User: The target is the thiamine biosynthesis protein ThiS from a Gammaproteobacteria bacterium.

Target sequence: MNVILNGKKIFLEKKLSLNDFLIMHNLKENNIVIEINRNIITKSLWHDYELKNNDKIEIITAVGGG

Starting nanobody, numbered sequentially: QVQLQESGGGLVQAGGSLRLSCAASERISSFNEMGWFRQAPGREREFLAQISIGFDVAYYAESVKDRTTISRDNAKNTVYLEMNNLNADDTGIYFCAASRSGLLALGPGTAYWGQGTQVTVSS

Predicted starting complex, target first:
Amino acid sequence: MNVILNGKKIFLEKKLSLNDFLIMHNLKENNIVIEINRNIITKSLWHDYELKNNDKIEIITAVGGG
Amino acid sequence: QVQLQESGGGLVQAGGSLRLSCAASERISSFNEMGWFRQAPGREREFLAQISIGFDVAYYAESVKDRTTISRDNAKNTVYLEMNNLNADDTGIYFCAASRSGLLALGPGTAYWGQGTQVTVSS
């Protein structure tokens, strides 16, 4: 399935939940905000959200330094 | 020190295929993900593919997804890139990257890099 990840068109070989996506990339421990299709997906919903074809995903990190 | 060594580059005919190897100096299971980038002359380094080592999940740049495969062999500490139906736009230096955290597709961040291998596509 295809997604748009921070403006880049990426093909995902497998279907993934948002939670599994974040675990796989070691991102859950960061101070991040996830926006999908212009809607913020709060942390309590990460387990329930399944990534869909053509989802526009924005990963926004709180700047803690560089 | 982590060392990544690419091999398999060289001159390839248009319409042909490439198969690159990236051998790591340590077990690839120590990385969260590994991937491939390329850099054409005068252009920025471009993401091609990555694979999650623990989850065995591959991501591809949409522009190359139909003709590209990333795979790994844990026993050989090696990640592979296969790309078919090559054209002149595929000419460039191909780099292997490995990361212990973060997402290579968004930007390599603190990735470990190989030296790169030249691929030249001729007609």
């Amino acid at each position: 399935m295809n997604v748009i990840l921070n403006g880049k068109k990426i093909f995902l070989e497998k279907k993934l939940s948002l939670n599994d996506f974040l675990i796989m990339h070691n991102l859950k421990e960061n101070n991040i905000v996830i926006e999908i299709n212009r809607n913020i997906i709060t942390k309590s919903l990460w387990h329930d959200y399944e990534l869909k074809n053509n989802d526009k995903i924005e990963i926004i990190t709180a700047v803690g330094g560089g | 020190q982590v060392q990544l060594q690419e091999s398999g580059g060289g001159l390839v005919q248009a319409g042909g295929s490439l198969r690159l190897s990236c051998a790591a100096s340590e077990r690839i299971s120590s990385f969260n993900e590994m991937g491939w980038f390329r850099q054409a002359p005068g252009r920025e380094r471009e993401f091609l593919a990555q694979i999650s080592i623990g989850f065995d999940v591959a991501y591809y740049a949409e522009s190359v997804k139909d003709r590209t495969t990333i795979s790994r062999d844990n026993a050989k500490n090696t990640v592979y890139l296969e790309m078919n139906n090559l054209n002149a736009d595929d000419t460039g230096i191909y780099f292997c990257a490995a990361s212990r955290s973060g997402l290579l597709a968004l930007g390599p961040g603190t990735a470990y890099w190989g030296q790169g291998t030249q691929v030249t596509v001729s007609s």

All structures and binding effects here are computed estimates, untested by experiment.

The first round changes the nanobody's D to E at position 56, L to Y at 103 and L to Y at 106. D56 grazes target K14, L103 contacts target L5 and H25, and L106 target L5 and N6. Is predicted binding stronger or weaker?

Advisor: Weaker. No reliable pose emerges. The tyrosines may crowd target L5, but no single replacement can be blamed.

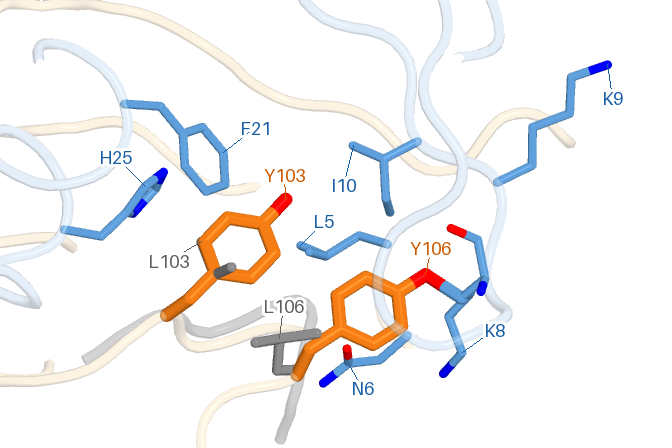
L to Y at 103 and 106 near target L5, N6 and H25, with old side chains gray, new ones orange and target residues blue. Throughout, dashed lines are the polar contacts of just the one model drawn; the text follows the consensus of the predictions, so the two can differ.

User: How does T to S at position 110 compare with the working design? T110, in CDR3, has no lasting target contact.

Advisor: Predicted affinity matches closely. Serine makes no steady contact either, so the lost methyl probably matters little.

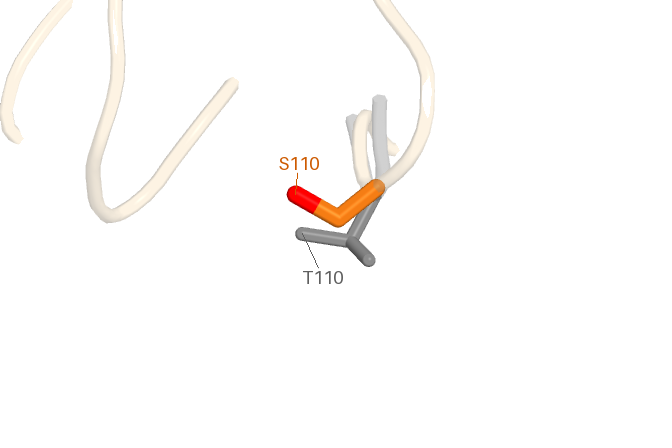
T to S at 110, with no target residue close enough to draw.

User: Tell me if Y to L at position 59 with A to Q at 105 compromises binding. Y59 contacts target I10, L12, F21 and M24 and hydrogen-bonds to H25; A105's backbone bonds to target K8.

Advisor: No, predicted binding is intact, though neither replacement is kept. Leucine still touches target I10, L12 and H25, while glutamine only brushes K8. The tyrosine's hydrogen bond seems dispensable.

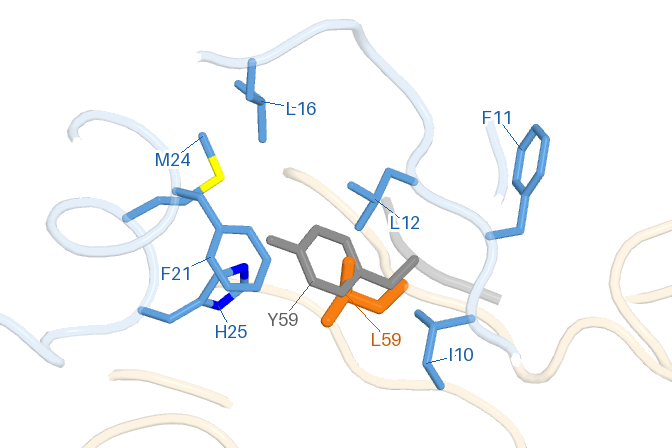
Y to L at 59 near target I10, L12 and H25.

User: Does R in place of E at position 33 lose affinity? This CDR1 glutamate hydrogen-bonds to target H25.

Advisor: Yes, predicted affinity drops sharply, with no dependable pose. A long, positive side chain probably cannot replace glutamate as an acceptor for that histidine.

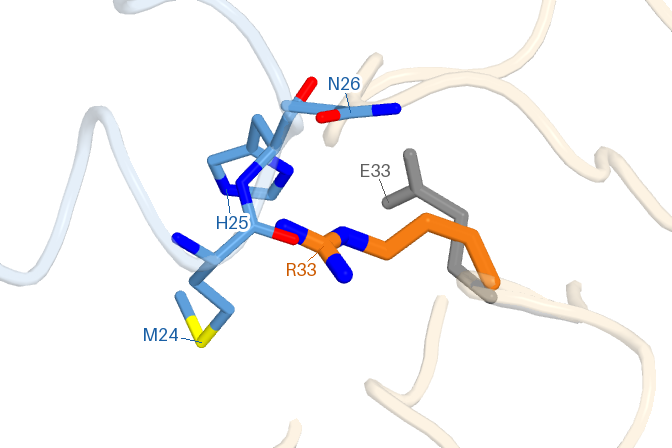
E to R at 33, overlaid on the earlier pose near target H25.

User: Is E to L at position 33, the same partner of target H25, an upgrade?

Advisor: No, a predicted downgrade, again without a trustworthy pose. Leucine cannot hydrogen-bond, so the loss seems to go beyond arginine's charge.

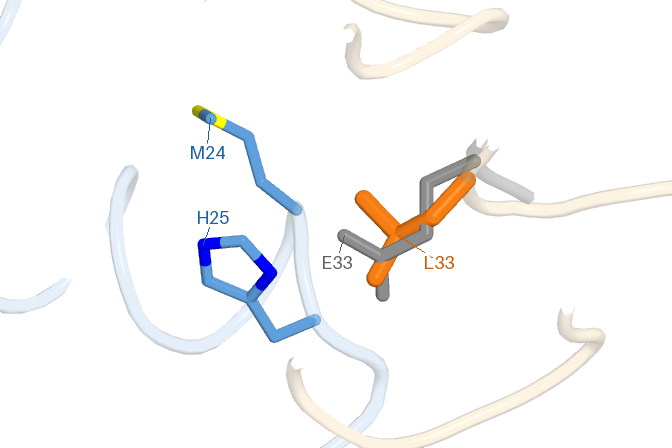
E to L at 33 near target M24 and H25.

User: Identify the impact of V to F at position 57, in CDR2, where valine rests against target K14 and M24.

Advisor: Predicted binding strength increases, and this becomes the working design. The ring keeps both contacts and adds target L12, E13 and L16. It likely covers a greasy patch that valine cannot span, outweighing a lost backbone bond between nanobody G102 and target H25.

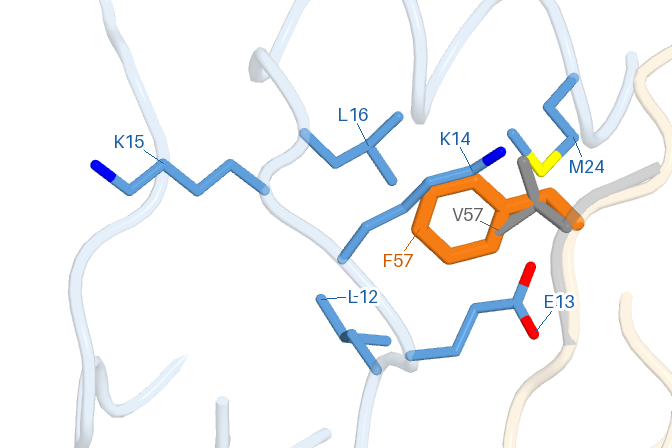
V to F at 57 near target L12, K14, L16 and M24.

User: Take A to K at position 58, L to I at 103 and A to V at 105. A58 touches target E13 and bonds to it through the backbone, L103 now contacts target L5, F21 and H25, and A105's backbone bonds to target K8. Stronger or weaker?

Advisor: Stronger in the prediction, and all three carry forward. Lysine keeps the bonds to target E13, isoleucine touches only H25, and valine trades the K8 bond for packing. A positive charge near E13 may help, but the credit cannot be divided.

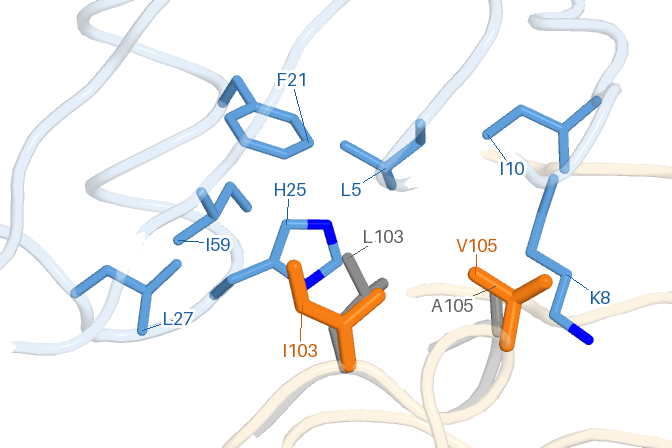
L to I at 103 and A to V at 105 near target K8 and H25.

User: How do N to H at position 32, F to Y at 57 and L to E at 106 compare with the working design? N32 bonds to target M24's backbone, F57 covers target L12, K14, L16 and M24, and L106 meets target L5 and N6.

Advisor: Predicted affinity falls far short, and the pose is uncertain. Disturbing the asparagine's bond or putting a charge against target L5 could each be costly.

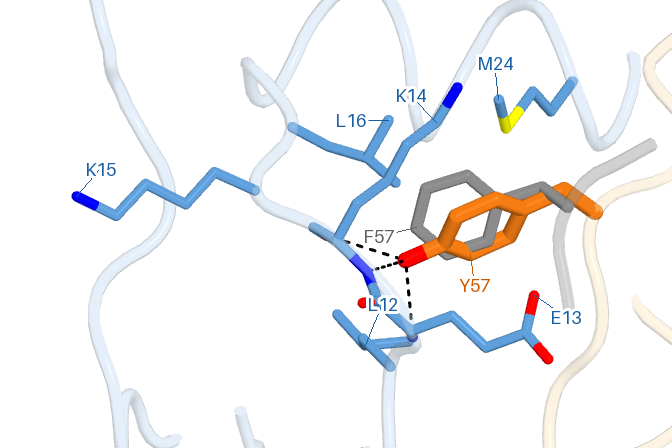
F to Y at 57 near target L12, K14, L16 and M24.

User: Tell me if F to W at position 55, F to Y at 57 and K to L at 58 compromise binding. F55 touches target I23 and M24, F57 covers the target's L12 patch, and K58's backbone bonds to target E13.

Advisor: Yes, predicted binding is compromised. Tryptophan adds target D20 and tyrosine bonds to K14's backbone, but leucine loses the hydrogen bonds to E13. That loss may outweigh the additions.

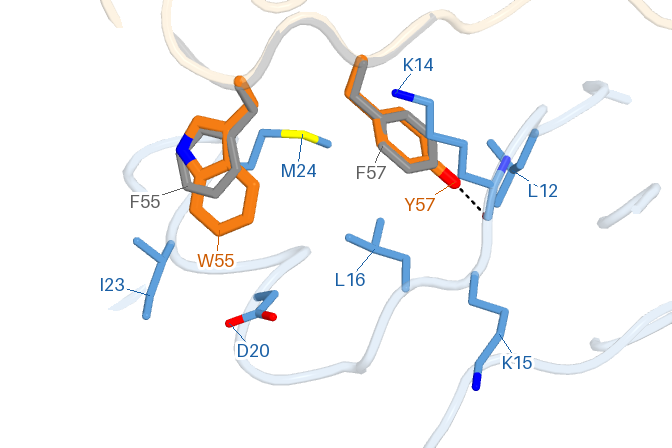
F to W at 55 and F to Y at 57 near target K14, D20 and M24.

User: Does N to Y at position 32 with F to N at 55 lose affinity? N32 bonds to target M24's backbone, and F55 lies against target I23 and M24.

Advisor: Yes, the predicted loss is large. Tyrosine bonds to target N26 instead, asparagine hardly reaches M24, and nanobody K58 loses a backbone bond to target E13. Loosening two holds on M24 together may explain it.

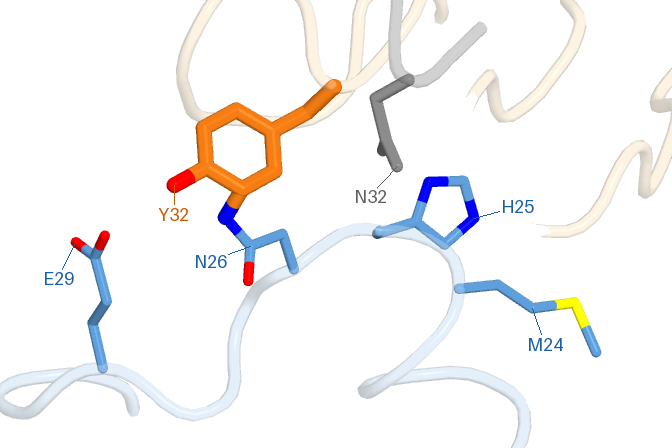
N to Y at 32 near target M24 and N26.

User: Is combining N to S at position 32, Y to F at 59 and L to V at 106 an upgrade? N32 bonds to target M24, Y59 spans target I10, L12, F21, M24 and H25, and L106 meets target L5 and N6.

Advisor: No, a steep predicted downgrade. Serine merely skims target M24 through N26, phenylalanine retains I10, L12 and H25 without the hydrogen bond, and valine keeps both contacts. Every variant lacking N32 fares badly, which implicates it without isolating it.

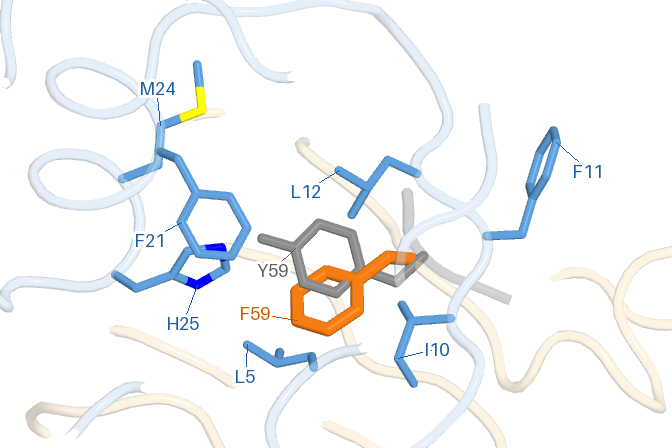
Y to F at 59 near target I10, L12 and H25.

User: Identify the impact of S to V at position 52 with Y to I at 59. S52 touches target M24, while Y59 spans target I10, L12, F21 and M24 and bonds to H25.

Advisor: Predicted binding strength increases, and both join the working design. Valine stays on target M24, isoleucine touches just I10 and L12, and nanobody E62 gains target N2 and I10. Compact hydrophobic side chains may seat better here despite their smaller reach.

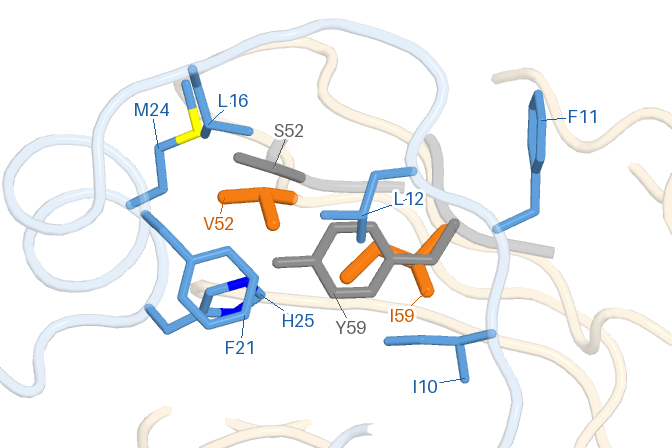
S to V at 52 and Y to I at 59 near target I10, L12 and M24.

User: Take E to D at position 33, K to R at 58 and I to Y at 103. E33 bonds to target H25, K58's backbone to target E13, and I103 now contacts target F21, H25 and L27. Stronger or weaker?

Advisor: Weaker, by prediction. Arginine adds a salt bridge to target E13, but aspartate has no stable contact and tyrosine keeps only L27. Aspartate is probably too short to reach H25.

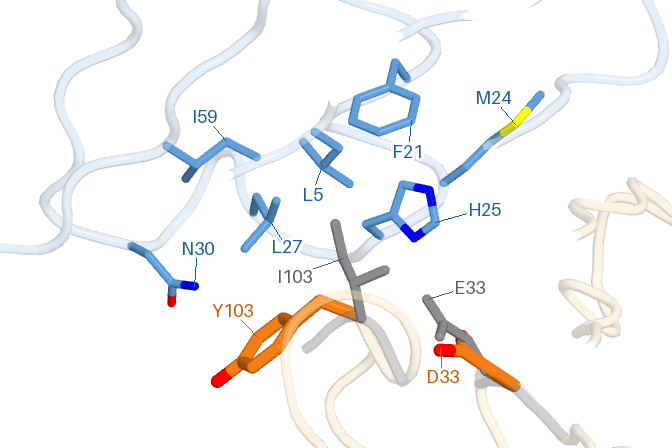
E to D at 33 and I to Y at 103 near target H25 and L27.

User: How does G to F at position 107 compare with the working design? The glycine has no persistent target contact.

Advisor: Predicted affinity is about level, so glycine stays. The ring reaches target T61, and nanobody L106 gains target I59. The contacts do not explain the lack of benefit.

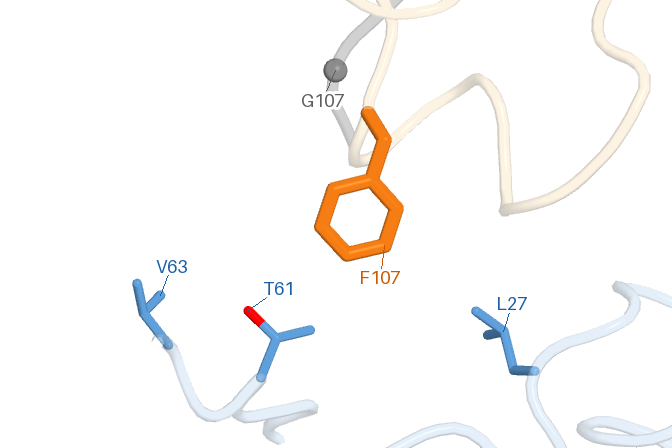
G to F at 107 near target L27, T61 and V63.

User: Tell me if I to F at position 59, R to Y at 100 and V to L at 105 compromise binding. I59 contacts target I10 and L12, R100 grazes target N26, and V105 touches target K8.

Advisor: Yes, predicted binding suffers. Phenylalanine adds target F21, M24 and H25, tyrosine still grazes N26, and leucine shifts to L5 and I10. Nanobody E62 loses target N2 and I10, so the extra bulk may disturb the fit.

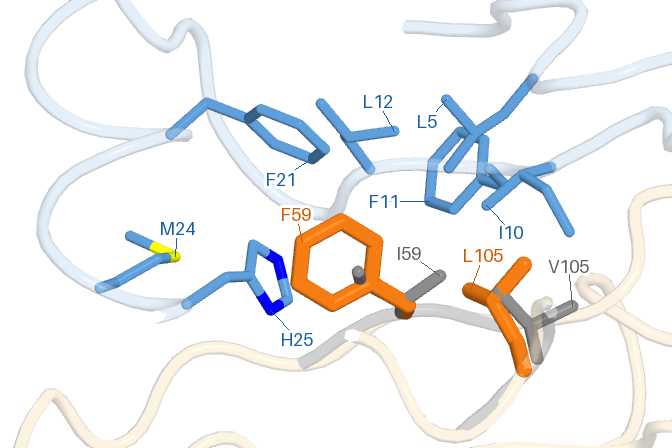
I to F at 59 and V to L at 105 near target L5, I10 and F21.

User: Does G to R at position 54 with F to E at 55 lose affinity? G54 has no steady partner, and F55 now touches only target M24.

Advisor: No, predicted affinity is preserved, and the working design stands. Arginine finds no partner, while glutamate still rests on target M24. A ring appears optional at 55.

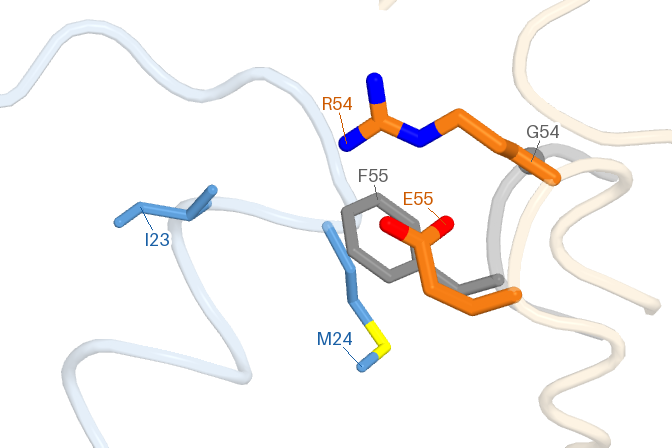
G to R at 54 and F to E at 55 near target I23 and M24.

User: Is E to Y at position 33 an upgrade? E33 still hydrogen-bonds to target H25.

Advisor: No, a large predicted downgrade. Tyrosine lies against target H25 and bonds to its backbone, while nanobody N32 loses its bond to target M24. The ring probably displaces that neighbor.

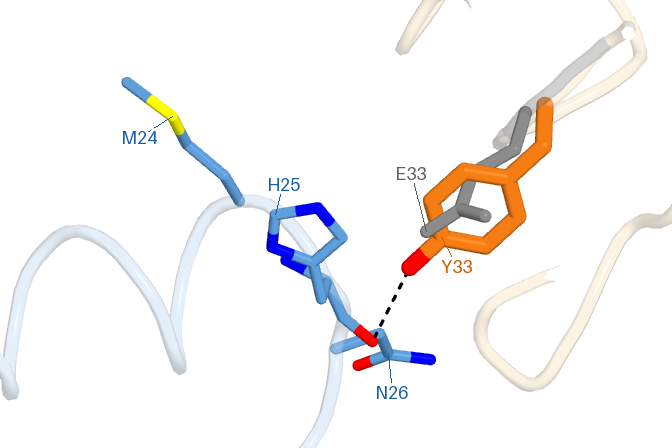
E to Y at 33 near target M24, H25 and N26.

User: Which design is best overall, and what does this target want?

Advisor: The best carries V52, F57, K58, I59, I103 and V105. It has a confidently modeled interface and is predicted to bind far better than the start.

Its sequence: QVQLQESGGGLVQAGGSLRLSCAASERISSFNEMGWFRQAPGREREFLAQIVIGFDFKIYAESVKDRTTISRDNAKNTVYLEMNNLNADDTGIYFCAASRSGILVLGPGTAYWGQGTQVTVSS

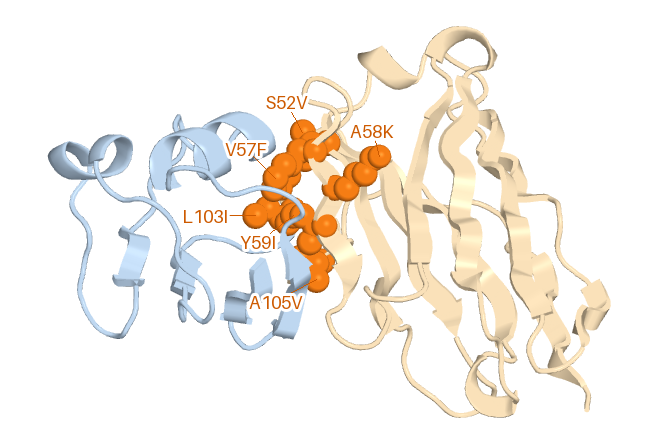
The whole final complex, target pale blue and nanobody pale orange, with changed side chains as orange spheres.

The predictions favor keeping nanobody E33 on target H25 and, less certainly, N32 on target M24's backbone. They favor phenylalanine at 57 over target L12, L16 and M24, the only gain traced to a single replacement. Backbone bonds from nanobody K58, Y60 and E62 run along target E13, F11 and K9, and appear worth preserving.

Around these, the models prefer compact hydrophobic side chains: V52 on target M24, I59 on target I10 and L12, I103 on target F21, H25 and L27, V105 on target K8, and L106 on target L5 and N6. Nanobody positions 54, 55, 107 and 110 show some tolerance.

The predictions argue against replacing E33 or N32 and, on evidence from combined replacements only, against tyrosine at 57 or 103 and phenylalanine at 59. Extra contacts alone do not ensure better predicted binding.